# Designing a nanobody against a bacterial antitoxin

Target sequence: MKTRFYYQIDYIDENGFANYIDTFCENKLKKAKKHWKILSLAQACISRDTYFVLDMYSYQEDETGLAIDDTDEWIKQILPERK

Starting nanobody sequence: QVQLQESGGGLVQAGGSLRLSCAASGSTSKFYSMGWYRQAPGKEREFVAAITIAGITNYADSVKGRFTISRDNAKNTVYLQMNSLKPEDTAVYYCAVYDFRYSNTIYWGQGTQVTVSS

Here is the predicted structure of the unmutated complex.
């Protein structure tokens, strides 16, 4: 088994519920950060109680390169940065 | 498919306390957001409280200071501690969870009745 990563942008609504926006492969972190910044700048003009997060996730692949269901785990928030 | 089991509802006198629980099964992954909504007869379902996987909490203004949300990620369970209950808190309370793996999928519980008598 091999551990793989991906990045996901979610919209956090005023109630704190996440809503899916987009997913990026593990070698696309720079693109994901750029997308997050564009969305966040646009959101600042519209609403103060909502925001976007960019998070890192992992999953497992079998020896044939297929993703194994139910192995996804949240690793950490990438953006906005937390102290 | 995710299944939600709510518990802890019931009848309580005003000023009393209840603790609601919602356990999720059918997935081993943690949910991003877990929370509670409520619906009184003749009213729209309204937000009560939510907690993210990072531990960030949100509360409706009507329950701030009285209700506390928490989660146990190992058990995929969310809790709502309801203190200083008022008759206007009477409603069916629904558990809601967001699964980050299934694009924009929110799973809802069947609801548990909370009745606060004066």
């Amino acid at each position: 088994m091999k551990t793989r990563f991906y990045y996901q942008i979610d919209y956090i609504d005023e109630n704190g519920f996440a809503n899916y926006i987009d997913t990026f492969c593990e070698n696309k972190l720079k693109k994901a950060k750029k997308h997050w910044k564009i969305l966040s700048l646009a959101q600042a003009c519209i609403s103060r109680d909502t925001y976007f997060v960019l998070d890192m996730y992992s999953y497992q692949e079998d020896e044939t390169g297929l993703a194994i269901d139910d192995t996804d785990e949240w690793i950490k928030q990438i953006l906005p940065e937390r102290k | 498919q995710v299944q939600l089991q709510e518990s802890g509802g019931g009848l309580v006198q005003a000023g009393g306390s209840l603790r609601l629980s919602c356990a999720a099964s059918g997935s081993t992954s943690k949910f991003y957001s877990m929370g509670w909504y409520r619906q009184a007869p003749g009213k729209e379902r309204e937000f009560v409280a939510a907690i993210t996987i990072a531990g960030i909490t949100n509360y409706a203004d009507s329950v701030k200071g009285r209700f506390t949300i928490s989660r146990d990620n190992a058990k995929n369970t969310v809790y709502l501690q309801m203190n200083s209950l008022k008759p206007e808190d009477t409603a069916v309370y629904y558990c809601a969870v967001y699964d980050f793996r299934y694009s924009n999928t929110i799973y809802w519980g069947q609801g548990t009745q909370v009745t606060v008598s004066s």

The target is an antitoxin, or possibly one domain of it, from unclassified Candidatus Gastranaerophilales. The binder is a 118-residue nanobody, numbered sequentially rather than by an antibody scheme. All structures and effects here come from prediction, and no binding has been measured.

The site spans several target strands and their neighboring loops. At the start, binder S33, Y37, A50, A96 and Y98 surround target F17. Binder CDR1 also reaches target D55 and D70, CDR2 lies against W74, and CDR3 runs past Q8, D10, Y20 and Y57 to D72.

Each variant is compared with the working design, the best one so far.

## 1. S29->L

This change is predicted to weaken binding. In CDR1, S29 only grazes target D70 and D72, and with leucine the binder cannot be placed reliably. A greasy side chain may be unwelcome beside these acids.

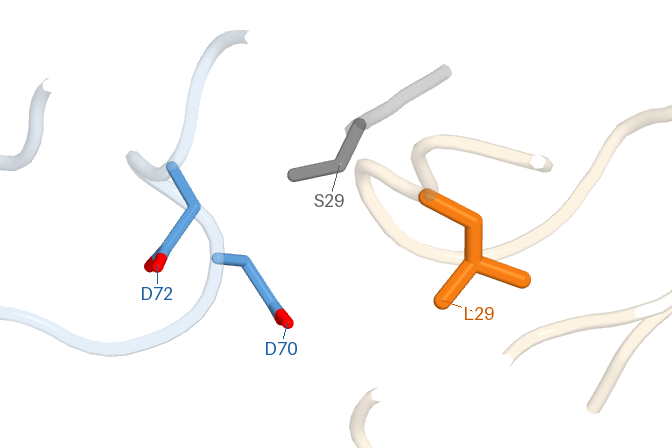
S29->L near target D70 and D72, with the old side chain gray, the new one orange and target residues blue. Here and below, any dashes link polar atoms that lie close in one sampled model; some don't hold up in repeat predictions, and the text doesn't count them.

## 2. Y32->R/Y98->S/T105->P

Together these changes are predicted to weaken binding. Y32 in CDR1 rests against target I12 and A18 and hydrogen-bonds to D55. Y98 in CDR3 covers target F17 through N19 and hydrogen-bonds to D10 and the Y20 backbone, while T105 has no lasting contact. The variant's position is uncertain, so no one change can be blamed.

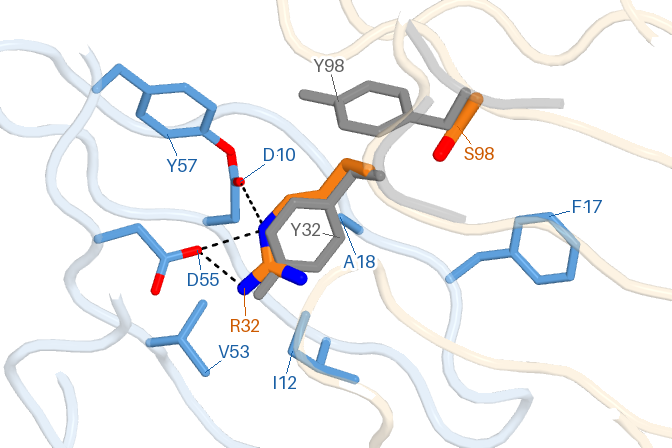
Y32->R and Y98->S with target D10, I12, F17, A18 and D55.

## 3. Y32->D/Y98->L/F100->Y

This variant is predicted to weaken binding greatly. It yields no trustworthy arrangement, so what becomes of F100's contacts with target Q8, Y57 and D72 is unknown. Aspartate at binder position 32 might repel target D55, but that change is not isolated.

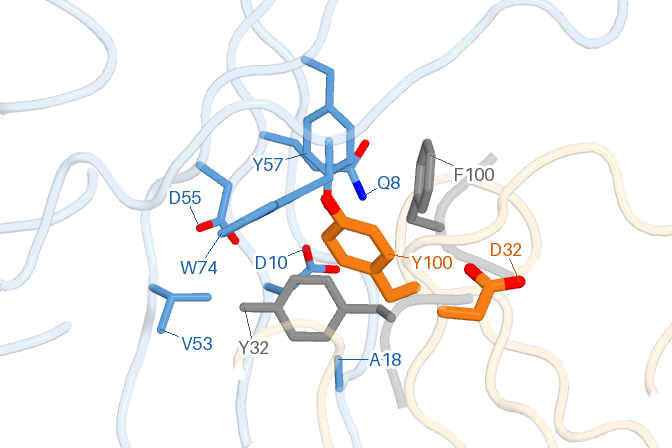
F100->Y and Y32->D, laid onto the earlier design's pose, with target Q8, D55, Y57 and W74.

## 4. S29->K/V97->W/Y98->I

The combination is predicted to weaken binding sharply. V97 in CDR3 only brushes target F17, and tryptophan adds considerable bulk next to the altered position 98. Crowding is possible, but the modelled complex is too uncertain to separate this from the other changes.

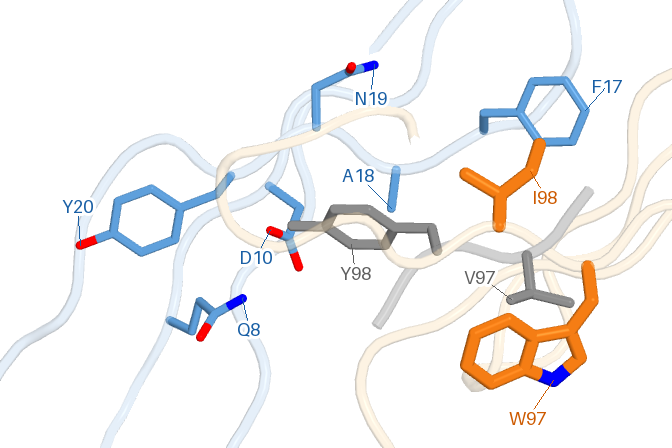
Y98->I and V97->W with target D10, F17, A18, N19 and Y20.

## 5. Y98->L/R101->W/S103->G

These CDR3 changes are predicted to weaken binding. They remove the Y98 ring, the charge that pairs R101 with target D70, and the S103 side chain that touches target Y20. No dependable placement emerges to show which loss matters.

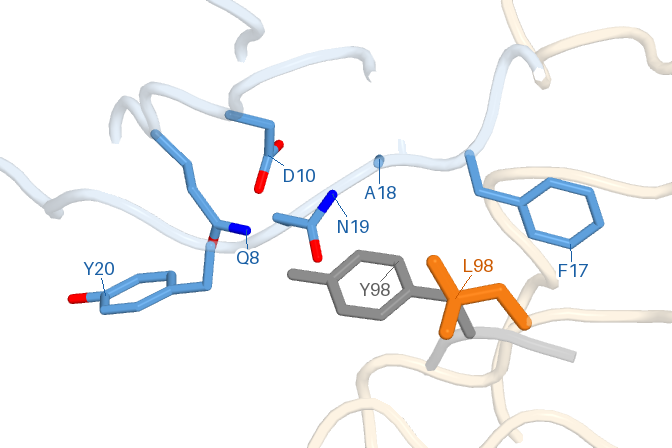
Y98->L with target D10, F17, A18, N19 and Y20.

## 6. T28->I

Isoleucine here is predicted to weaken binding. T28 in CDR1 hydrogen-bonds to the backbone of target D70, and isoleucine has no hydroxyl to offer. Losing that bond is a plausible cause, although the variant's placement is unresolved. The starting sequence remains the working design.

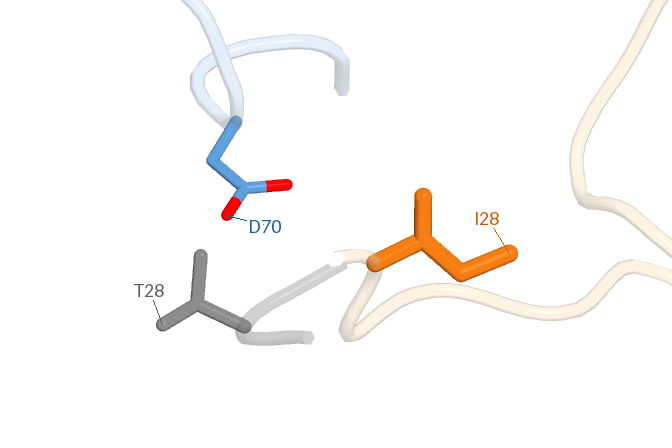
T28->I, laid onto the earlier design's pose, beside target D70.

## 7. Y98->A

Alanine is predicted to strengthen binding and enters the working design. Of the tyrosine's many contacts, only the one with target F17 survives. Elsewhere, binder K30 gains a salt bridge to target E73, and binder Y102 replaces S103 against target Y20.

A smaller side chain may let the loops settle more comfortably. Evidently Y98 is dispensable despite its hydrogen bonds, so the earlier variants that replace it need not owe their outcomes to its loss.

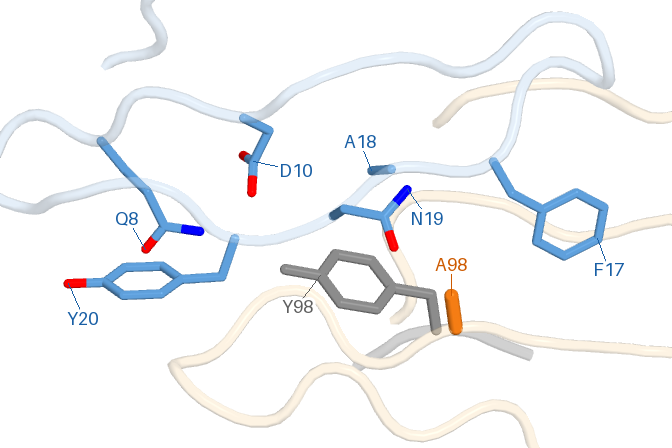
Y98->A with target D10, F17, A18, N19 and Y20.

## 8. I106->L

This swap is predicted to strengthen binding and is kept. In CDR3, isoleucine scarcely reaches target F17, whereas leucine sits against it. Leucine branches farther from the backbone, which probably suits the approach to this ring. The gain comes even though binder A98 loses touch with target F17, and binder F100 with target D72.

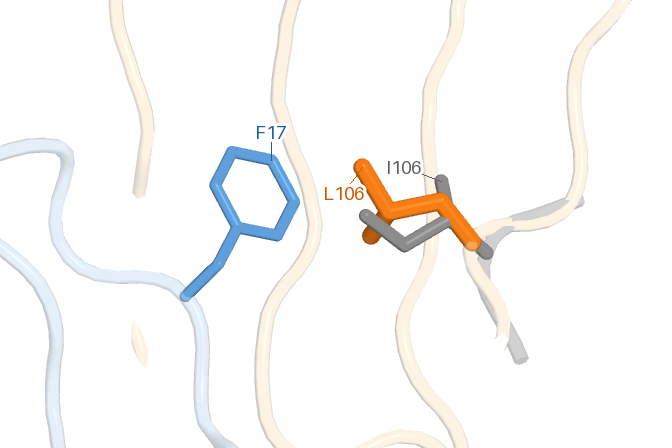
I106->L beside target F17.

## 9. K30->Y

Tyrosine at this CDR1 position is predicted to weaken binding and is not adopted. In the working design K30 lies against target D70, while Y30 meets E73 instead. Giving up a positive charge beside an acidic loop may be costly with the rest of the binder unchanged.

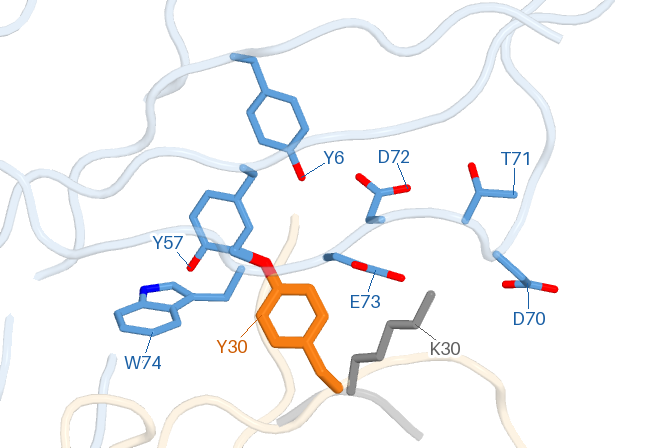
K30->Y with target D70, D72, E73 and W74.

## 10. L106->W

The larger side chain is predicted to weaken binding, so leucine stays. Tryptophan still contacts target F17, and binder F100 and R101 gain contact with target D72, but the backbone of binder A54 loses its hydrogen bond to target R82. The extra bulk may shift the whole binder unfavorably.

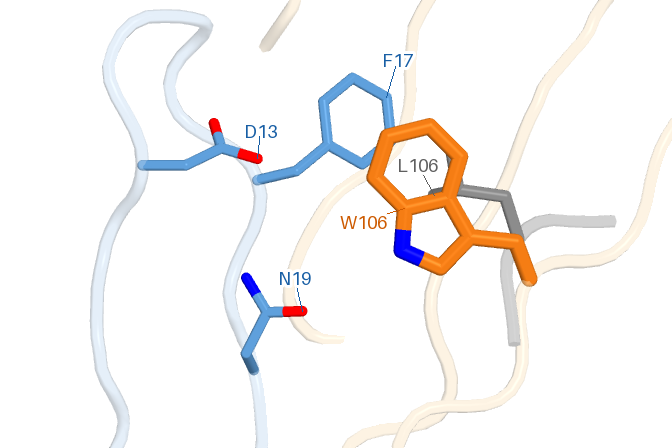
L106->W with target D13, F17 and N19.

## 11. K30->Y/F31->I/F100->R

This set is predicted to strengthen binding greatly, and all three changes join the working design. F100 lies against target Y57 and W74, with a backbone hydrogen bond to Q8. R100 keeps the Y57 contact and that bond, adds hydrogen bonds to target Y6 and Q8, and forms a salt bridge with D72. Arginine's long stem and charged tip suit this mix of rings and polar groups.

Y30 now hydrogen-bonds to target D72, while position 31 has no persistent contact before or after. Binder S29 gains a hydrogen bond to the target D70 backbone, A98 returns to target F17, and N104 loses its bond to the target Y20 backbone.

R100 is an appealing explanation, but the changes arrive together. Since K30->Y alone is unfavorable, its effect may depend on its neighbors.

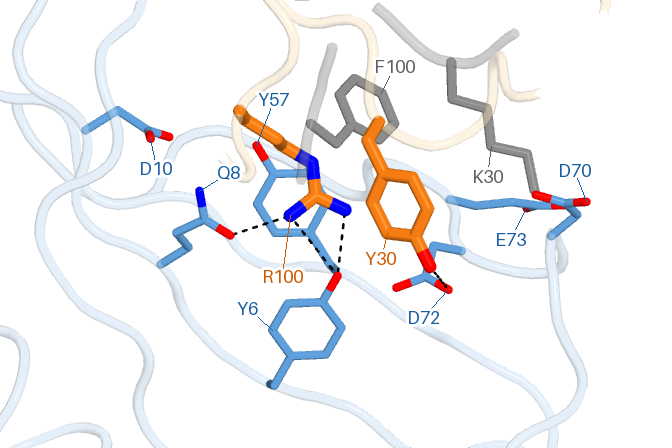
F100->R and K30->Y with target Y6, Q8, Y57, D70 and D72.

## 12. S33->A/R100->Q/N104->G

The variant is predicted to weaken binding severely. Alanine lacks the hydroxyl of S33, which hydrogen-bonds to the backbone of target G16 and A18. Glutamine lacks the charge that R100 presents to target D72, and glycine may loosen CDR3 where the N104 backbone bonds to target N19. Without a credible placement, these possibilities cannot be separated.

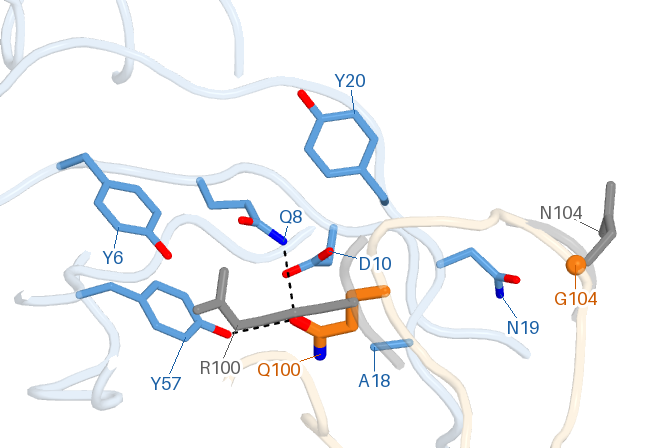
R100->Q and N104->G with target Y6, Q8, N19 and Y57.

## 13. Y32->F

Removing this hydroxyl is predicted to weaken binding. The ring still rests against target I12 and A18, but its contact and hydrogen bond with D55 disappear, and binder A98 loses touch with target A18. The position appears to need both a ring and a donor, which also fits the earlier variants carrying arginine or aspartate here.

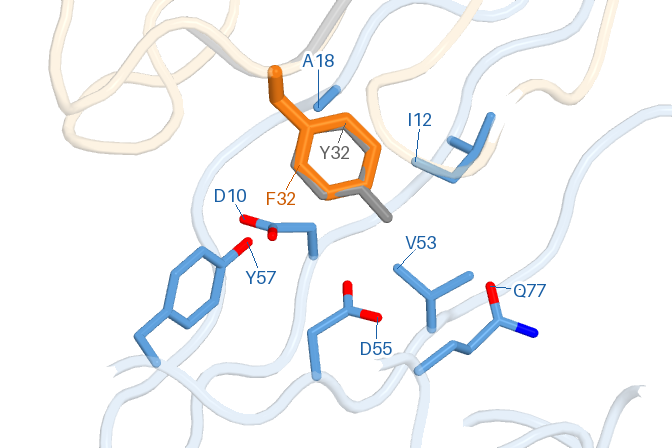
Y32->F with target I12, A18 and D55.

## 14. R100->S

Serine is predicted to weaken binding by a wide margin. Position 100 retains only its backbone hydrogen bond to target Q8, losing the side-chain interactions with Y6, Q8, Y57 and D72. Binder A98 also leaves target A18. This single change shows that the arginine side chain matters in the modelled interface, probably through both reach and charge.

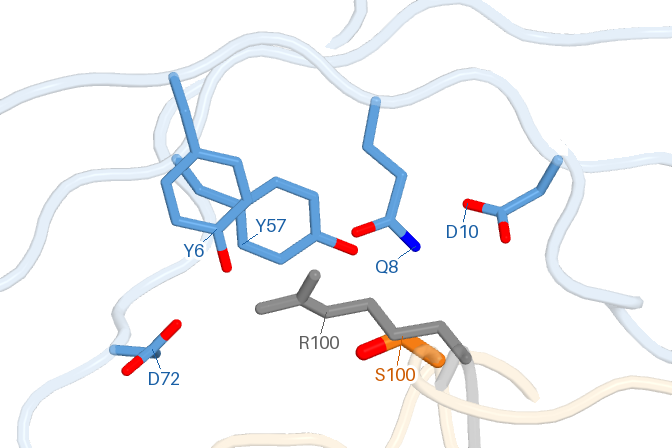
R100->S with target Y6, Q8, Y57 and D72.

## 15. G35->N/R100->H/S103->Y

These changes are predicted to weaken binding substantially. H100 still meets target Q8 and Y57 but misses Y6 and D72. Y103 touches target N19, as serine does. In CDR1, N35 presses closer to target F17 than glycine and hydrogen-bonds to the N15 backbone, while binder S33 loses its hold on target F17 and A18.

New contacts, including binder Y30 with target D70 and binder Y32 with target V53, do not compensate. Losing arginine probably contributes, though the other changes may too.

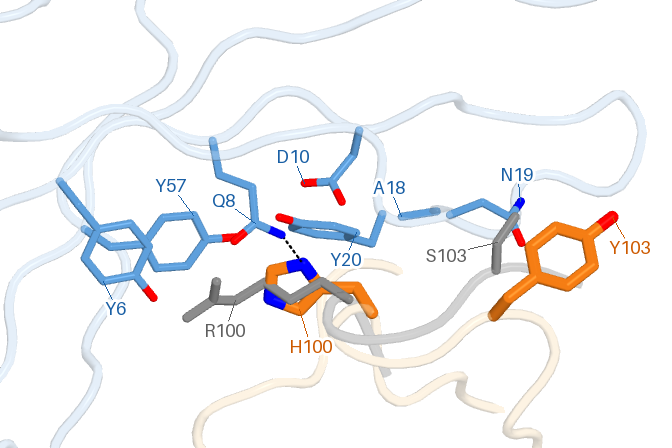
R100->H and S103->Y with target Y6, Q8, N19 and Y57.

## 16. S103->H

Histidine is predicted to weaken binding and is not retained. It trades serine's contact with target N19 for a hydrogen bond to the Y20 backbone, while binder A98 loses contact with target A18. The contacts do not clearly explain the decline.

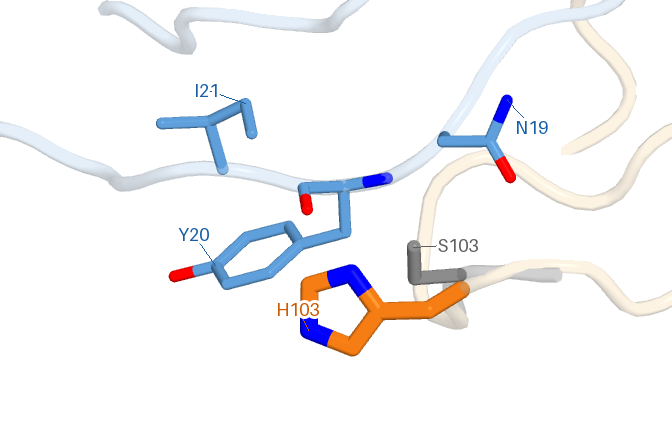
S103->H with target N19, Y20 and I21.

## The resulting design

The best design is variant 11, carrying K30->Y/F31->I/Y98->A/F100->R/I106->L. It is predicted to bind far more strongly than the start, with a confidently modelled interface.

Final nanobody sequence: QVQLQESGGGLVQAGGSLRLSCAASGSTSYIYSMGWYRQAPGKEREFVAAITIAGITNYADSVKGRFTISRDNAKNTVYLQMNSLKPEDTAVYYCAVADRRYSNTLYWGQGTQVTVSS

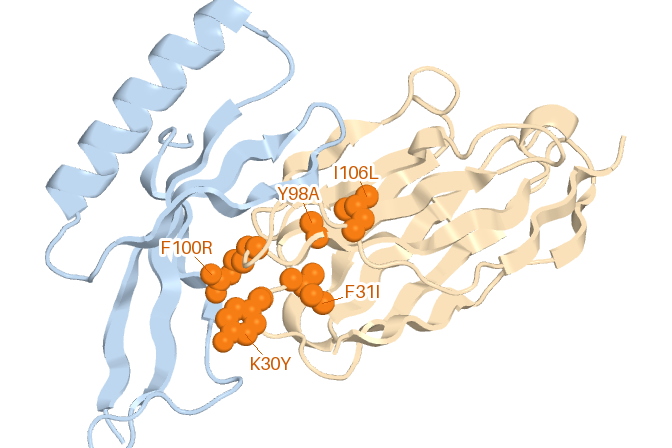
The whole final complex, with the target pale blue, the binder pale orange and side chains that differ from the start as orange spheres.

## What this target wants

Around target F17, the predictions favor a close nonpolar fit, with alanine at binder position 98 and leucine at 106. Binder Y37, F47, A50 and A96 complete that enclosure and S33 bonds to the adjacent target backbone, though none of these is tested alone.

On the polar side, they favor arginine at binder position 100, spanning target Y6, Q8, Y57 and D72, and tyrosine at 32, covering target I12 and A18 while bonding to D55. Small hydroxyl-bearing residues suit binder positions 28 and 29 near target D70. Tyrosine at 30 is supported only alongside I31 and R100.

The predictions argue against greasy replacements at binder positions 28 and 29, losing the hydroxyl at 32, shortening the arginine at 100, and enlarging 103 to histidine or 106 to tryptophan. They favor a good overall fit, even when it means giving up individual contacts.